# Substitutions at a minibinder interface with the mouse NOD1 CARD

A tyrosine, flanked by glutamates on one side and nonpolar residues on the other, marks the binding site on the CARD domain of mouse nucleotide-binding oligomerization domain-containing protein 1 (NOD1). An 89-residue minibinder meets this surface with two helices. All structures and binding effects described here are computed, not measured.

Target sequence: GCHSHIKLLKINREHLVTNIRNTQCLVDNLLENGYFSAEDAEIVCACPTKPDKVRKILDLVQSKGEEVSEFFLYVLQQLEDAYVDLRLWLSEI

Starting design: NEIERIIAKITFVTEFIEEDREKIPRLQREIAEVEEAARRYGRSSSGEERRERRQRRRRLVARLALAQHMLRQALELLPELLAELAAAL

Here is the predicted structure of the unmutated complex.
């Protein structure tokens, strides 16, 4: 399509790093759906702070491609509608 | 200039609306097909085959929910952008 889910995550990066409170829920969802391995979850767990955990999750999700990024946006939206915000994407235009 | 930027945003949003309007019914049909397969072949399928179908369905439902959320936002934004354009003219 015309719009990349990877790009949407990149636009939202600072907002997500600042505002996500529960990284374990995100990792659990990615594990349950086969998008993260146990090794991926360990890498996130090893990060010392919540912001670092979020950054690592975002980097891993984006590196795994559009399908994983699309699913991750869905998980974010289920946690809070404000995490998936088209207005932020438009601000870059 | 400001007018060009507003027009670019309108173009982005309308393309998004058009894409999701096609995508949503396609995803609904794919979900219906997975559900029909489960009814038709569910008892004869292995446990692994049933798990794979359930996971595929969950992924399709997730894609549908996200597309609906994004379409809702786009439909809210479009009239705002049109009003901005009108005010800038």
């Amino acid at each position: 399509g015309c719009h990349s889910h990877i790009k949407l995550l990149k636009i939202n990066r600072e907002h997500l790093v600042t505002n996500i409170r529960n990284t374990q829920c995100l990792v659990d969802n990615l594990l349950e759906n086969g998008y993260f391995s146990a090794e991926d979850a360990e890498i996130v767990c090893a990060c010392p702070t919540k912001p670092d955990k979020v950054r690592k999750i975002l980097d891993l999700v984006q590196s795994k491609g559009e399908e994983v990024s699309e699913f991750f946006l869905y998980v974010l939206q289920q946690l809070e509608d404000a995490y998936v915000d088209l207005r932020l994407w438009l601000s870059e235009i | 200039n400001e007018i060009e930027r507003i027009i670019a945003k309108i173009t982005f949003v309308t393309e998004f609306i058009e894409e999701d309007r096609e995508k949503i019914p396609r995803l609904q049909r794919e979900i219906a097909e997975v559900e029909e397969a489960a009814r038709r072949y569910g008892r004869s399928s292995s446990g692994e085959e049933r798990r794979e179908r359930r996971q595929r369905r969950r992924r399709l439902v997730a894609r549908l929910a996200l597309a609906q959320h994004m379409l809702r936002q786009a439909l809210e934004l479009l009239p705002e952008l049109l009003a901005e354009l009108a005010a800038a003219l």

Each trial makes substitutions in the working design, the best binder so far, and is judged against it.

## Helix 2 along the target

Trial 1, L77F, gives a large predicted gain. Binder Leu77, late in helix 2, touches target Leu86, Arg87 and Leu90, whereas Phe77 rests against Arg87 alone. On helix 1, binder Phe12 shifts from target His3, Leu86 and Ile93 to Lys7 and Leu8. The benefit may come from an aromatic ring lying against arginine, from this repacking, or both. L77F is carried forward.

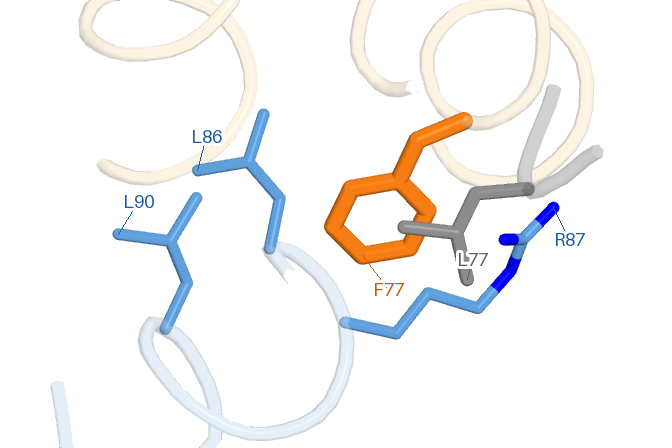
L77F beside target Leu86, Arg87 and Leu90, with the old side chain gray, the new one orange and target residues blue. Only one of the repeated predictions is pictured each time, with dashes for its possible hydrogen bonds; only those that persist from model to model count as bonds in the text.

In trial 2, R63K/H69S/M70I, predicted affinity falls. Binder Lys63 forms a salt bridge with target Glu67 in place of Glu70, and residue 70 moves from target Leu86 to Val84. The short Ser69 loses the histidine's hydrogen bonds to target Gln77 and the Val84 backbone. Any of these changes could contribute.

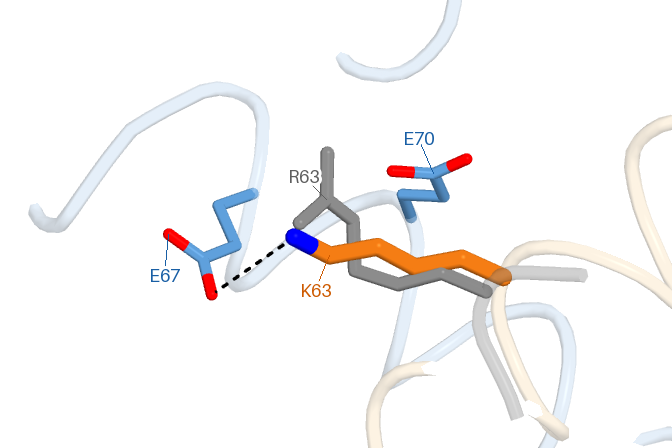
R63K with target Glu67 and Glu70.

Trial 3, L66F/H69N, yields a poorer predicted binder. Binder Phe66 keeps the leucine's contacts with target Glu70, Leu73 and Tyr74 and adds Gln77 and Val84. Binder Asn69 still hydrogen-bonds to target Gln77 but gives up Tyr83 and the Val84 backbone, which may outweigh the added packing here.

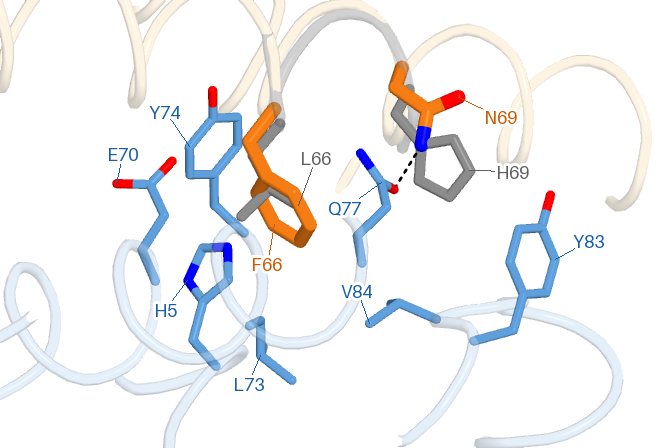
L66F/H69N among target Leu73, Tyr74, Gln77, Tyr83 and Val84.

Trial 4 makes R63K alone, and predicted affinity decreases. Both side chains lie against target Glu67 and Glu70, but the salt bridge again moves from Glu70 to Glu67. Since charge is conserved, arginine's longer reach and broad guanidinium group probably suit this acidic pair better.

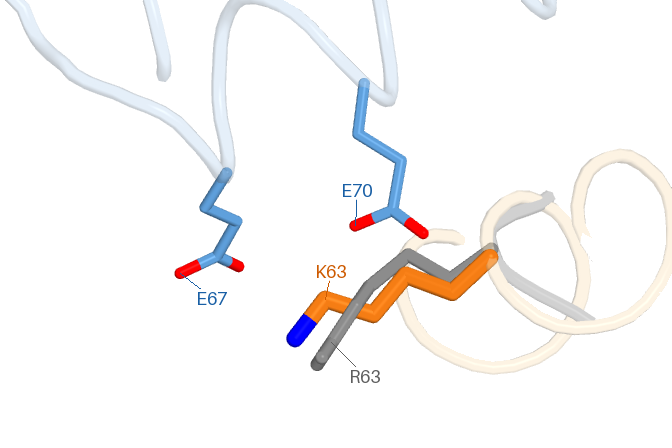
R63K facing target Glu67 and Glu70.

Trial 5, R5E/H69Q, brings a large predicted loss. On helix 1, binder Glu5 loses the arginine's contact with target Ile93, as does nearby binder Lys9. Binder Gln69 touches target Gln77 without the histidine's hydrogen bonds. The two effects cannot be separated.

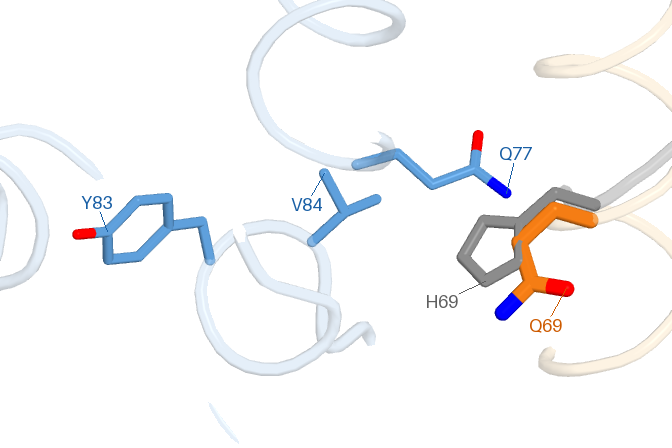
H69Q near target Gln77, Tyr83 and Val84.

## The Asn33 edge and the Leu86 patch of the target

With R59S/A65R/A74I in trial 6, predicted affinity falls sharply. Binder Arg59 hydrogen-bonds to the target Asn33 backbone and lies along Asn33 and Tyr35, while serine offers only a hydrogen bond to Tyr35. Binder Arg65 adds a hydrogen bond to target Tyr74, and Ile74, like the alanine before it, only grazes target Leu86. Losing the long Arg59 side chain is a plausible cause, though not an isolated one.

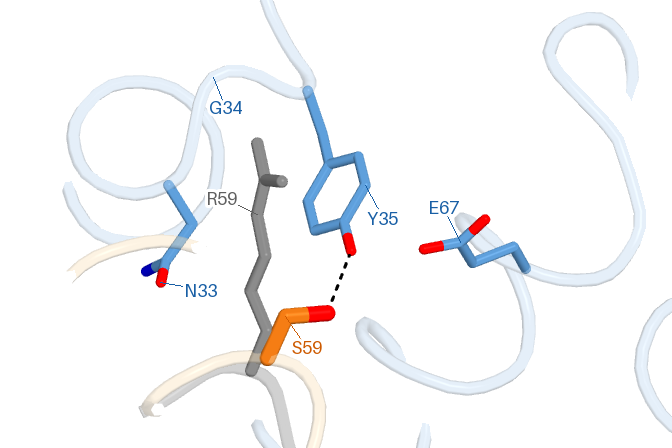
R59S beside target Asn33, Gly34 and Tyr35.

Trial 7, Q55R, is predicted to be harmless but brings no clear gain, and is not kept. Arginine reproduces the glutamine's hydrogen bond to the target Glu32 backbone and its contact with Asn33, neither of which requires a charge.

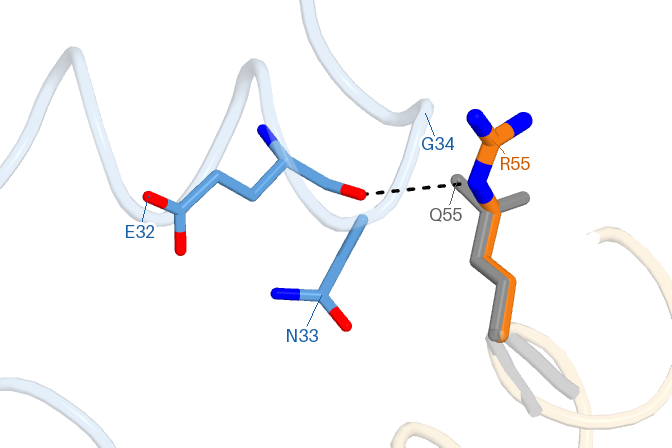
Q55R next to target Glu32, Asn33 and Gly34.

Trial 8, K9Q/Q55R/F77L, produces a much poorer predicted binder. Binder Gln9 gains a hydrogen bond to the target Leu90 backbone, while Arg55 lacks the one to target Glu32. Binder Leu77 regains its original contacts, and Phe12 leaves target Lys7 and Leu8. This mirrors trial 1, so the reversion is the likeliest cause.

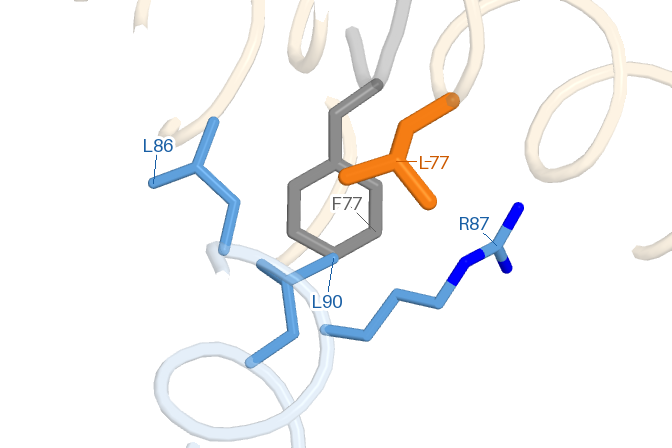
F77L with target Leu86, Arg87 and Leu90.

Trial 9, R5I/M70F/F77E, is predicted to be very harmful. Binder residue 5 nearly loses target Ile93, although Phe70 extends beyond target Leu86 to Leu8, Val84 and Trp89. Binder Glu77 forms a salt bridge with target Arg87, and binder Phe12 again leaves target Lys7 and Leu8. Charge pairing apparently does not replace the ring, though the other substitutions may share the cost.

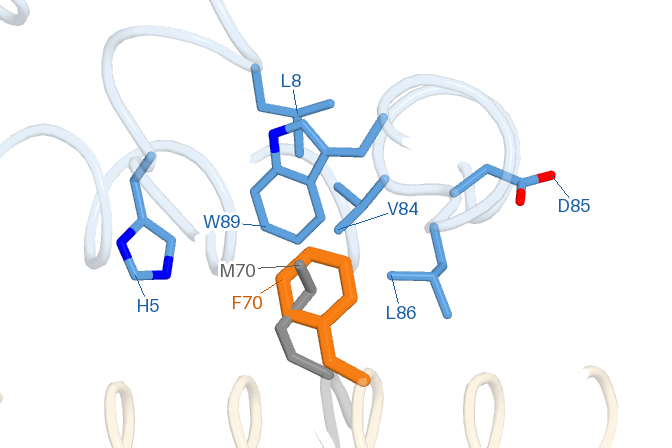
M70F among target Leu8, Val84, Leu86 and Trp89.

## The center, around target Tyr74 and Gln77

Trial 10, F16I/L66Y/H69M, leaves predicted affinity about level and is not retained. Binder residue 16, on helix 1, trades target Ser4, His5 and Leu8 for Leu86. Binder Tyr66 adds contacts with target His5 and Gln77, while Met69 forfeits the histidine's hydrogen bonds. Gains and losses may cancel.

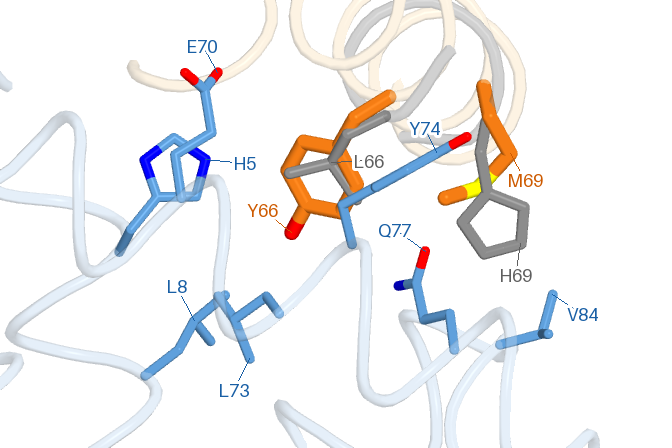
L66Y/H69M with target His5, Tyr74, Gln77 and Val84.

In trial 11, H69R gives a predicted loss. Arginine hydrogen-bonds to target Tyr83 instead of Gln77 and the Val84 backbone, and binder Gln73 also loses its bond to that backbone. The longer side chain seems to disturb this polar network.

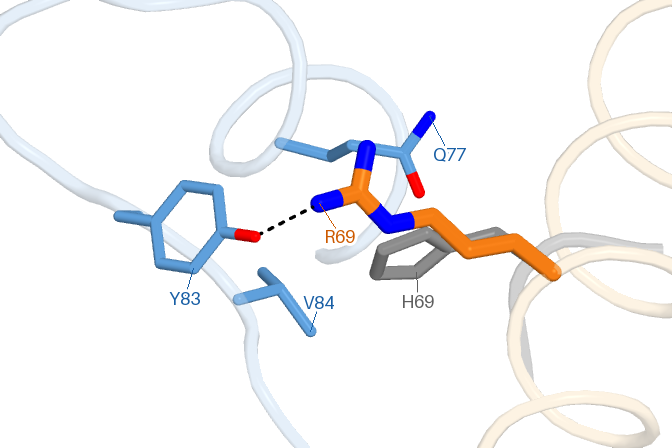
H69R beside target Gln77, Tyr83 and Val84.

Trial 12 introduces L66H, and predicted affinity decreases steeply. Histidine keeps the leucine's neighbors and adds a hydrogen bond to target His5, but binder Gln55 and Arg58 lose their bonds to the target Glu32 backbone. Burying a polar ring against target Leu73 and Tyr74 probably costs more than the new bond returns.

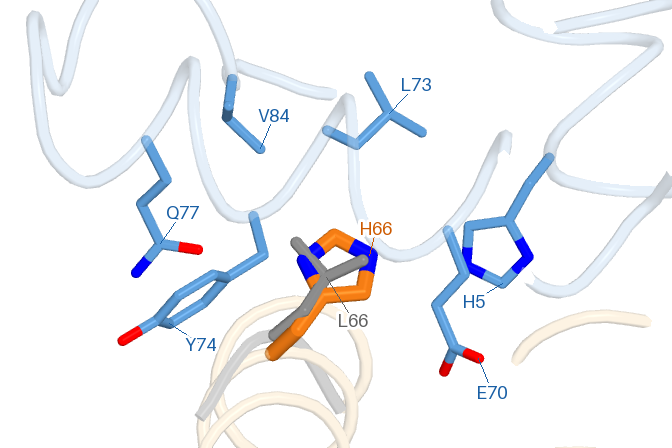
L66H among target His5, Glu70, Leu73 and Tyr74.

In trial 13, F16L/R21Q/L66F, predicted affinity rises slightly. Binder residue 16 moves from target Ser4, His5 and Leu8 to Leu86, and binder Phe66 adds target Val84. Binder residue 21 has no stable contact before or after. Improved nonpolar packing is a reasonable explanation, and all three substitutions enter the working design.

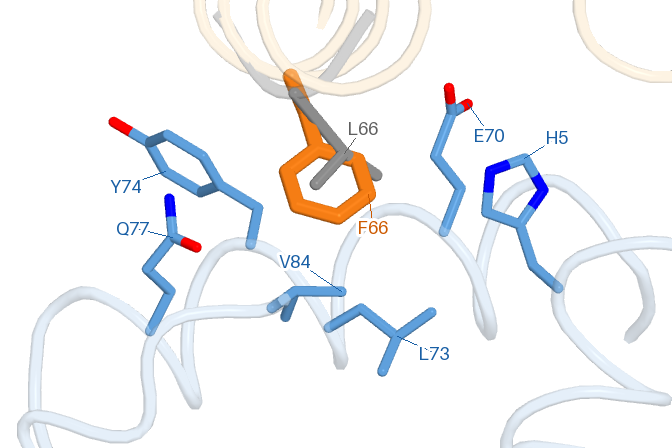
L66F with target Glu70, Leu73, Tyr74 and Val84.

Trial 14, E15N/A65L/F66W, is predicted to be harmful. Binder residue 15 shifts from target Gly1 to Cys2, and binder Leu65 meets target Tyr74 more fully than alanine does. Binder Trp66 reaches target Gln77 and hydrogen-bonds to His5. However, binder His69 and Gln73 lose contact with target Tyr83 and Asp85, respectively, suggesting that the extra bulk displaces its neighbors.

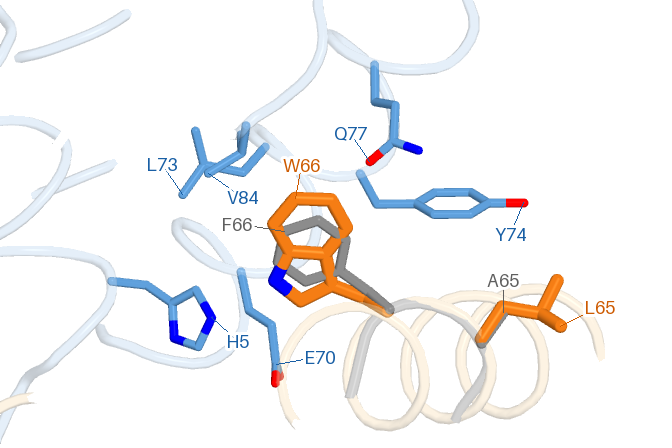
F66W/A65L near target His5, Leu73, Tyr74 and Gln77.

Trial 15, A32E/H69N, gives a better predicted binder and is kept. Binder residue 32, on helix 1, has no lasting target contact in either form. Binder Asn69 only brushes target Gln77 and Val84, without the histidine's hydrogen bonds, while binder Phe66 exchanges target Val84 for His5 and Gln77. These contacts do not readily explain the gain. The contrast with trial 3 suggests that the accompanying substitutions matter.

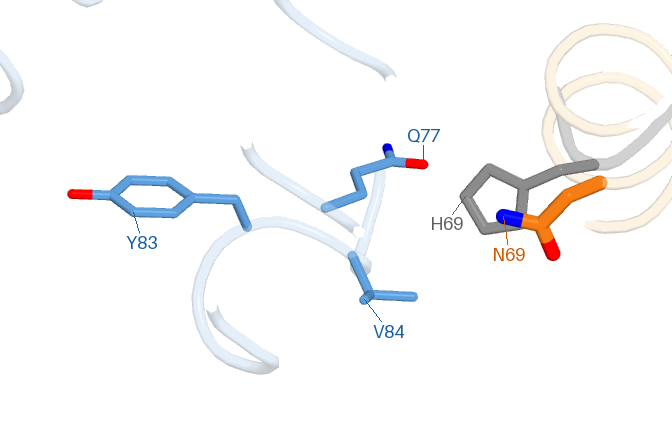
H69N beside target Gln77, Tyr83 and Val84.

## The whole interface

The best design carries F16L/R21Q/A32E/L66F/H69N/L77F. It is a far better predicted binder than the starting design, and its interface is modelled with confidence.

Final design: NEIERIIAKITFVTELIEEDQEKIPRLQREIEEVEEAARRYGRSSSGEERRERRQRRRRLVARLAFAQNMLRQALEFLPELLAELAAAL

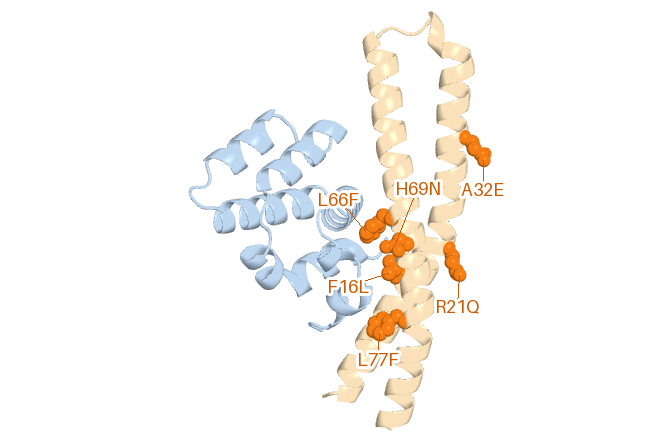
The final complex, with the target pale blue, the binder pale orange and side chains that differ from the start as orange spheres.

The predictions most clearly favor phenylalanine at binder position 77, against target Arg87 and, in the final design, Leu90. At binder position 66 they favor a hydrophobic side chain, leucine or phenylalanine, against target Leu73 and Tyr74. Binder Phe12, Leu16 and Met70 complete the nonpolar surface over target Leu8, Leu86 and Leu90.

Around this core, arginine is preferred to lysine at binder position 63, facing target Glu67 and Glu70. Binder Arg5 and Arg59 appear worth keeping, although they are replaced only alongside other substitutions. The backbone hydrogen bonds made by binder Gln73 and the salt bridges from Lys23 and Glu80 are present in the final model but untested.

The predictions argue against histidine at binder position 66, loss of the ring at 77 and, less certainly, added bulk at 65 and 66 together. Position 69 appears to depend on context: arginine fares worse than histidine, while asparagine features in both a predicted loss and a predicted gain. An extra contact or hydrogen bond does not by itself ensure higher predicted affinity.